# Reading the interface of a minibinder against a SPOR domain-containing protein

The surface this binder covers is mostly helical, edged with loops, and mixes small nonpolar residues with glutamines and arginines. It belongs to a SPOR domain-containing protein from Calditerricola satsumensis, and the binder is a 74-residue, three-helix miniprotein. None of these binders has been made or assayed, so every structure and binding effect is a computed prediction.

Target: MFQTREAAERMRQTLAARGVPAVLVEGTPLRLLVGVAPDRDSARNLATALRAQNVETYVPRDGLVWPGVKAEGDAGWTRFLETGDRLFDRLARVPPSALEGGQDVLPPKQEIEALHRSLLEAGQPLAVGDGPREKRARAMMNALTQAVTAVRQYAANPHPGYVWVAEQGLLQYAVLRAASSP

Starting binder: SEKQFEDFKSFILKRIETYLEQVELMEEKGYASPEYINYLKKYAKEFIKAAEKAKSESDLYKVAFAFNEFLAEN

Predicted complex (target, then binder):
Amino acid sequence: MFQTREAAERMRQTLAARGVPAVLVEGTPLRLLVGVAPDRDSARNLATALRAQNVETYVPRDGLVWPGVKAEGDAGWTRFLETGDRLFDRLARVPPSALEGGQDVLPPKQEIEALHRSLLEAGQPLAVGDGPREKRARAMMNALTQAVTAVRQYAANPHPGYVWVAEQGLLQYAVLRAASSP
Amino acid sequence: SEKQFEDFKSFILKRIETYLEQVELMEEKGYASPEYINYLKKYAKEFIKAAEKAKSESDLYKVAFAFNEFLAEN
């Protein structure tokens, strides 16, 4: 936890040099999130991998709270969030499993491609314009696209960089998802 | 390995180039103001240059993570 934005930014840069993603979350105190996982056991696997890289981490008792898919009050946004949450759920176990060195839990390629296509179809109309809602929709689509493409590359060529890039995309989606629409 | 580095570099570059293509499509379709489009193009091109100059995996991680932060803000 950090008392200033400058201190948090310095830590983010240090982590980036090591290949560790970090997303700054506004609040008191400011926090840097370095991973996201679908359950506590997977979160502990991430923490173990980060500690092996000399990054001190802890797994909070409470996870990020996501508003319901209908919180935007708009059918287009509801469909977009439903699709995004489903895609996130299908990908979220991949980075923790890969870093653990255990069995790969790679979701079916065709299912991921279909979900990704549905995500982009639902999101594109929401992303027209320069306003905060349009930017958020674009950011969420881009975050999951990063995760999809990185997982695809990892499946073809198991380089750890793809795992961390995928984790960053998932983490960014989770943060944007938790922030709620204005 | 040298091959793994070049493959990872190519992956990062392709991500940024694909985004630049999306920005160009937004421009073609009139989805955003010309000023905003030019801003996005400028930064996308800067990220491409940074990725092309990368000489280590650390350089590549810095570019990739900064690009994702840029996307989250825009």

Mutations always refer to the binder. Each variant is built on and compared with the template, the best design so far.

## Helices 1 and 3

Binder F65 lies against target A16, G19, V20, P21, V165 and Q168, while binder E69 forms a salt bridge with target R12. Is F65Y with E69Q predicted to gain affinity?

Result: Yes, predicted affinity improves, and this variant becomes the template. Y65 keeps those neighbours and hydrogen-bonds to the target's G19 backbone, while Q69 hydrogen-bonds to R12. The new hydroxyl may help anchor the ring, though either mutation could be responsible.

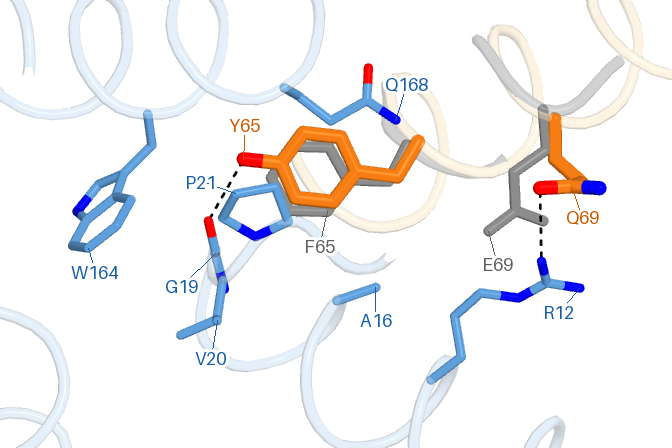
F65Y and E69Q near target R12, G19 and Q168, with old side chains gray, new ones orange and target residues blue. Here and below, any dashes link polar atoms that lie close in one sampled model; the text goes by what most predictions agree on, which may be fewer bonds.

Binder Y61 rests on target G19 and G161, and binder A72 grazes target A139 and Q172. Would you expect Y61W with A72V to make a better or a worse binder?

Result: A far worse binder, by prediction. The modelled complex is too uncertain to read contacts from. Both side chains grow, so crowding is plausible at either site.

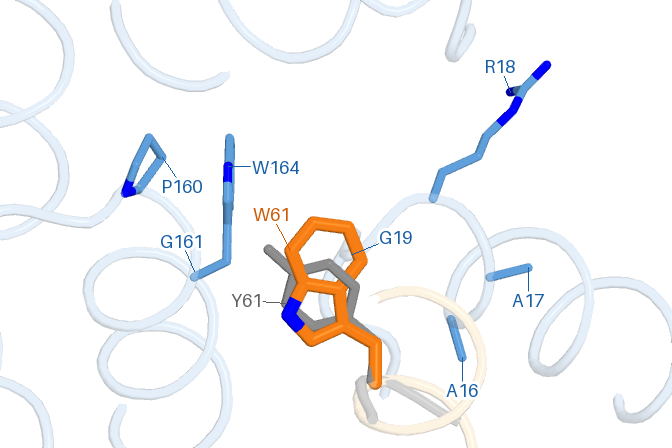
Y61W near target G19, G161 and W164.

Binder F8 touches target H159, G161, Y162 and V165, while Y65 covers the patch around target P21. Is the binder predicted to be worse than the template after F8M and Y65T?

Result: Yes, it is expected to bind worse. M8 retains only target G161 and Y162, and T65 only A16. Neither replacement seems able to cover as much surface as an aromatic ring.

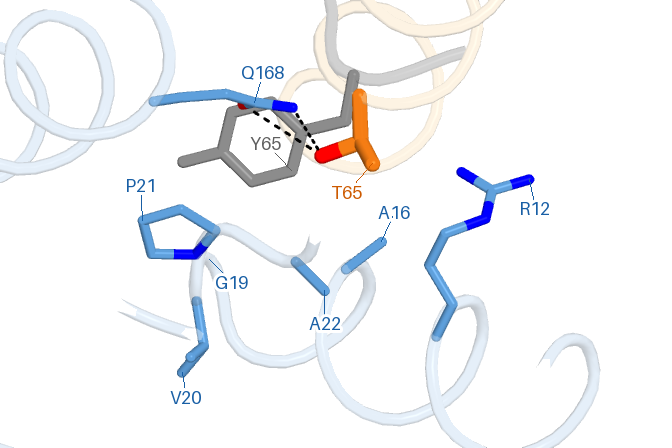
Y65T near target A16, G19 and P21.

Binder F8 sits by target G161 and Y162, and binder L71 meets target N142. Which predicted label fits F8Y with L71I: beneficial, detrimental or neutral?

Result: Strongly detrimental in the prediction, with no reliable binding arrangement. Burying a hydroxyl at 8 could be costly, as could branching near the helix backbone at 71, but we cannot separate the two.

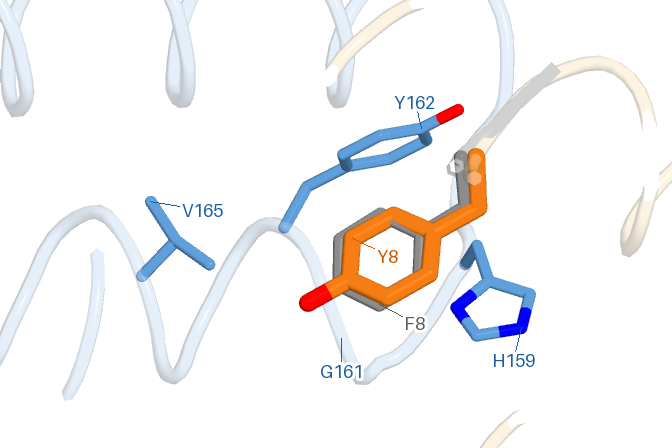
F8Y near target H159, G161, Y162 and V165.

## The loop and helix 2 edge

Binder Y31, in a loop, leans on target V128, while A64 on helix 3 has no lasting target contact. Do Y31Q and A64I raise predicted affinity?

Result: Yes, computed affinity improves, and both enter the template. Q31 still meets V128, I64 brushes target Q146 and V165, and binder Y61 now reaches V165 too. Isoleucine may fill spare room at the interface, although its share of the gain is unknown.

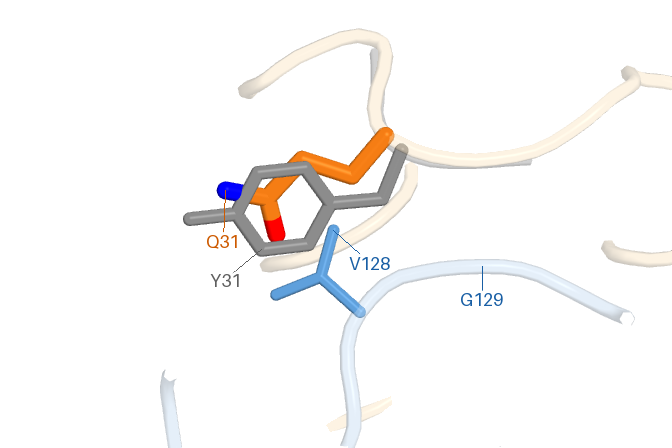
Y31Q near target V128 and G129.

Binder Y36 lies along target D130 and K135 and hydrogen-bonds to R138; binder V63 has no regular target partner. Can you judge whether Y36L with V63T makes a better or a worse binder?

Result: Neither; predicted binding stays comparable, so the template stands. L36 keeps only D130, and T63 stays off the target. Binder S33 gains hydrogen bonding to D130, which may offset the loss.

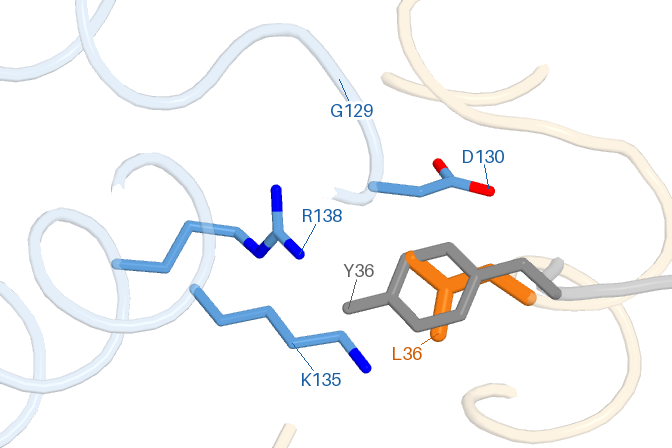
Y36L near target D130, K135 and R138.

## The aromatic face and helix 1

Binder F11 spans target T149, A150, Q153 and Y162, and Y61 covers target G19, G161 and V165. Is the binder expected to fall behind the template after F11T and Y61L?

Result: Yes, its predicted binding is far worse, and no trustworthy complex emerges. Removing both rings probably strips away much of the nonpolar contact, though either change might suffice.

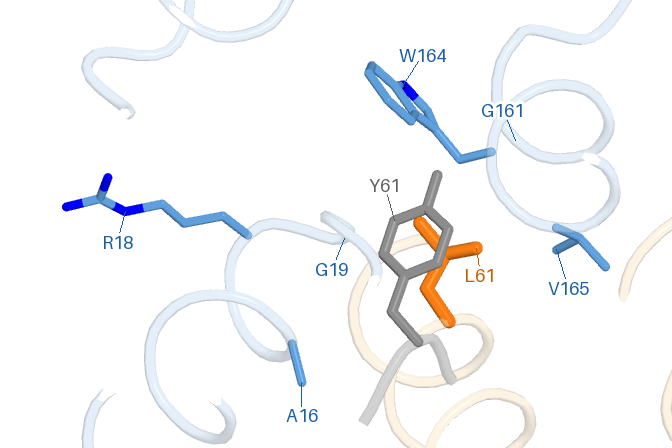
Y61L near target G19, G161 and V165.

Binder Y65 hydrogen-bonds to the target's G19 backbone, and binder N68 to target Q146 and Q168. Choose a predicted label for Y65F with N68G: beneficial, detrimental or neutral?

Result: Neutral in the prediction, and neither is kept. F65 covers the same patch plus target W164, and the backbones at binder 65 and 68 bond to target Q168 and Q172, respectively. These bonds may compensate for those lost, suggesting that the ring matters more than its hydroxyl.

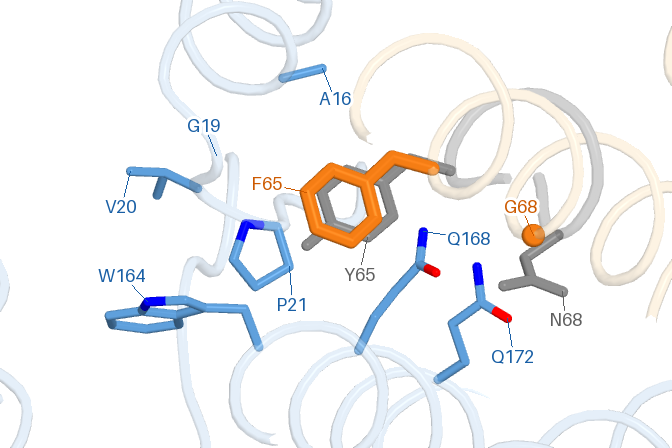
Y65F and N68G near target G19, W164, Q168 and Q172.

Binder Q4 only skims target N157 and H159, and binder S10 makes no persistent target contact. Is Q4H with S10K a predicted gain in affinity?

Result: Yes, modelled affinity improves, giving a new template. H4 skims the same residues and K10 stays clear of the target. Elsewhere, binder Y65 adds a hydrogen bond to the target's W164 backbone, while binder N68 loses its bond to Q168. Contacts at the mutated sites do not explain the gain.

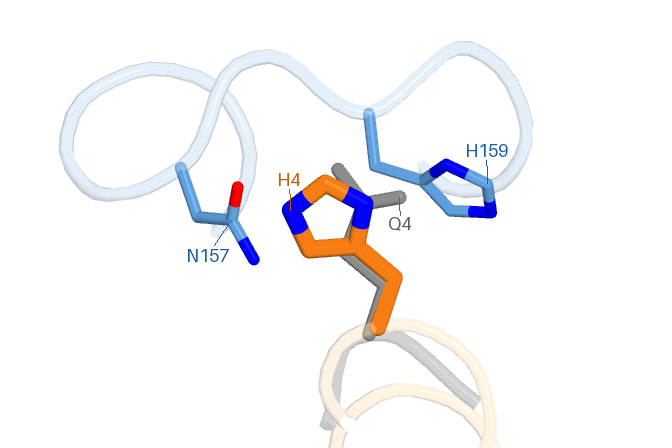
Q4H near target N157 and H159.

## Position 61 and the outer positions

Binder Y61 now contacts target R18, G19, G161 and V165, while binder K42 has no consistent partner on the target. How would you assess K42Y with Y61F: a better or a worse binder?

Result: Neither; it is predicted to be comparable, and the template stays. Y42 remains off the target, and F61 keeps all but R18. The ring alone apparently does most of the work.

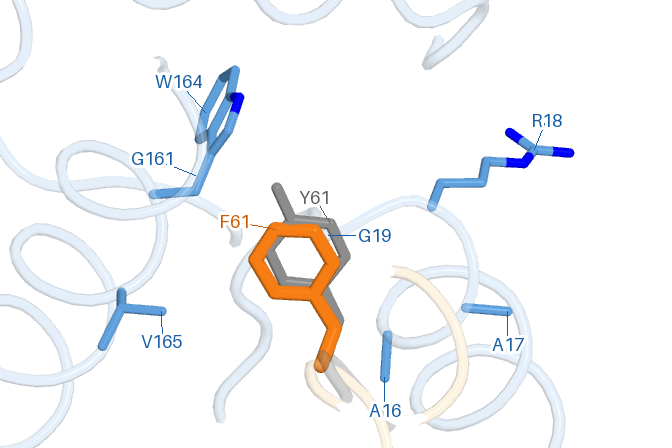
Y61F near target R18, G19 and G161.

Binder E73 forms a salt bridge with target R5, and Y61 has the same partners as before. Is the binder predicted to be worse than the template after Y61F and E73T?

Result: No, it is expected to bind about the same, and is not adopted. F61 again gives up R18, and T73 loses hold of the target. The salt bridge seems dispensable in this combination.

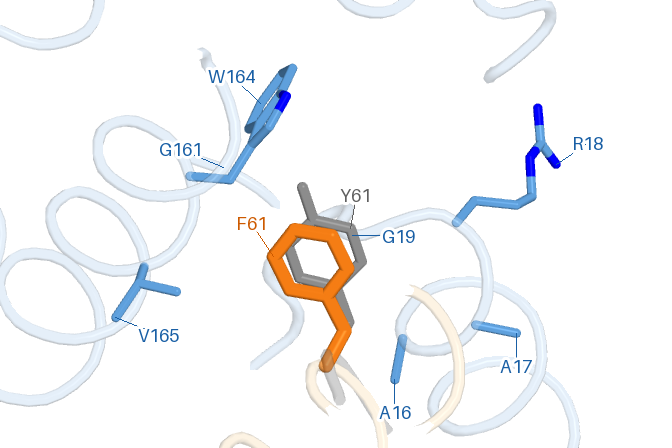
Y61F beside target G19, G161 and V165.

Binder K53, on helix 2, holds no stable target contact, whereas Y61 lies over the target's glycines. Would you label K53N with Y61F beneficial, detrimental or neutral?

Result: Neutral, as computed, so the template is unchanged. N53 stays away from the target, and F61 retains G19, G161 and V165. Glycine has no side chain, which likely lets either flat ring approach the target backbone.

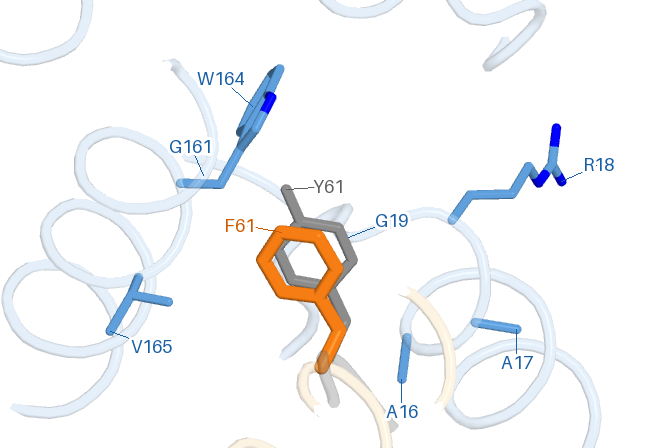
Y61F with target G19, G161, W164 and V165.

## The end of helix 3 and the rim

Binder Y65 bonds to the backbone of target G19 and W164, and binder Q69 rests against target R12. Does Y65F with Q69N improve predicted affinity?

Result: No, it reduces predicted affinity. F65 keeps its patch but loses those bonds. N69 still touches R12 and bonds to target Q168 and Q172, while the bridge from binder E73 to target R5 disappears. Since F65 is tolerated alongside N68G, the shorter N69 is a suspect, but the template has also changed since then.

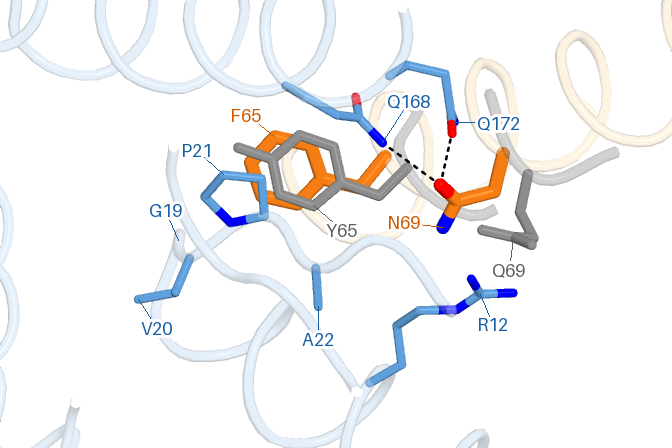
Y65F and Q69N near target R12, G19, Q168 and Q172.

Binder S33 makes faint contact with target D130, and E73 pairs with target R5. What is your forecast for S33W with E73L: a better or a worse binder?

Result: A worse binder, by prediction. W33 does no more than graze D130, and L73 loses the salt bridge. The variant carrying T73 loses it without apparent cost, so placing greasy side chains at a polar rim is a likelier cause.

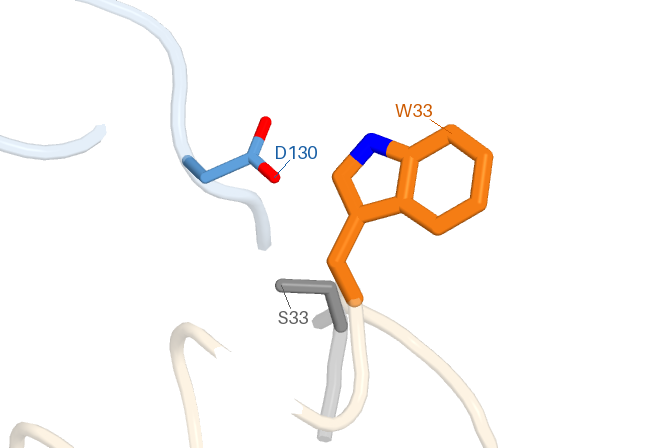
S33W near target D130.

Binder H4 lightly touches target N157 and H159, and Q69 lies against target R12. Is the binder predicted to be worse than the template after H4Q and Q69H?

Result: No, predicted binding is about the same, and the template stays. Both replacements keep the same partners. Histidine at 4 therefore seems inessential, and position 69 appears to accept more than one polar side chain.

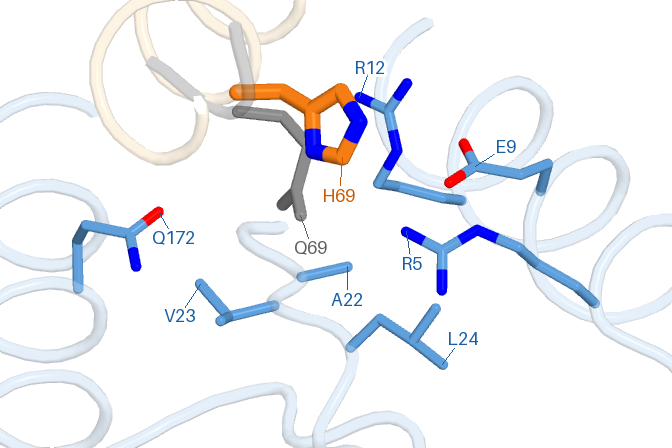
Q69H near target R5, R12 and Q172.

## What this target wants

The best design carries Q4H, S10K, Y31Q, A64I, F65Y and E69Q. It is predicted to bind far better than the starting binder, with a confidently modelled interface.

Final binder: SEKHFEDFKKFILKRIETYLEQVELMEEKGQASPEYINYLKKYAKEFIKAAEKAKSESDLYKVIYAFNQFLAEN

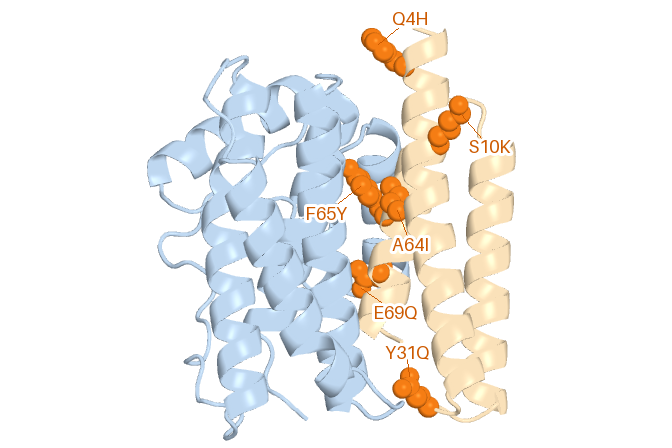
The final complex, with the target pale blue, the binder pale orange and side chains that differ from the start as orange spheres.

The predictions favor an aromatic face at binder positions 8, 11, 61 and 65. Phenylalanine suits 8 and 11, on either side of target Y162. Tyrosine or phenylalanine serves at 61, over target G19 and G161. At 65, tyrosine is the safer choice, covering the patch around target P21 while bonding to the backbone.

Around that face, they favor polar side chains, such as glutamine or histidine at binder 69, facing target R12. Binder Q31, I64 and K10 are worth keeping, though each arrives with a partner mutation. The side-chain hydrogen bonds of binder 36 and 68 and the salt bridge of 73 look negotiable.

The predictions argue against replacing the core rings with smaller or nonaromatic side chains. They also warn against Y61W with A72V, F8Y with L71I, Y65F with Q69N, and hydrophobic residues at binder 33 and 73 together. Each warning applies to a pair, since no mutation is tried alone.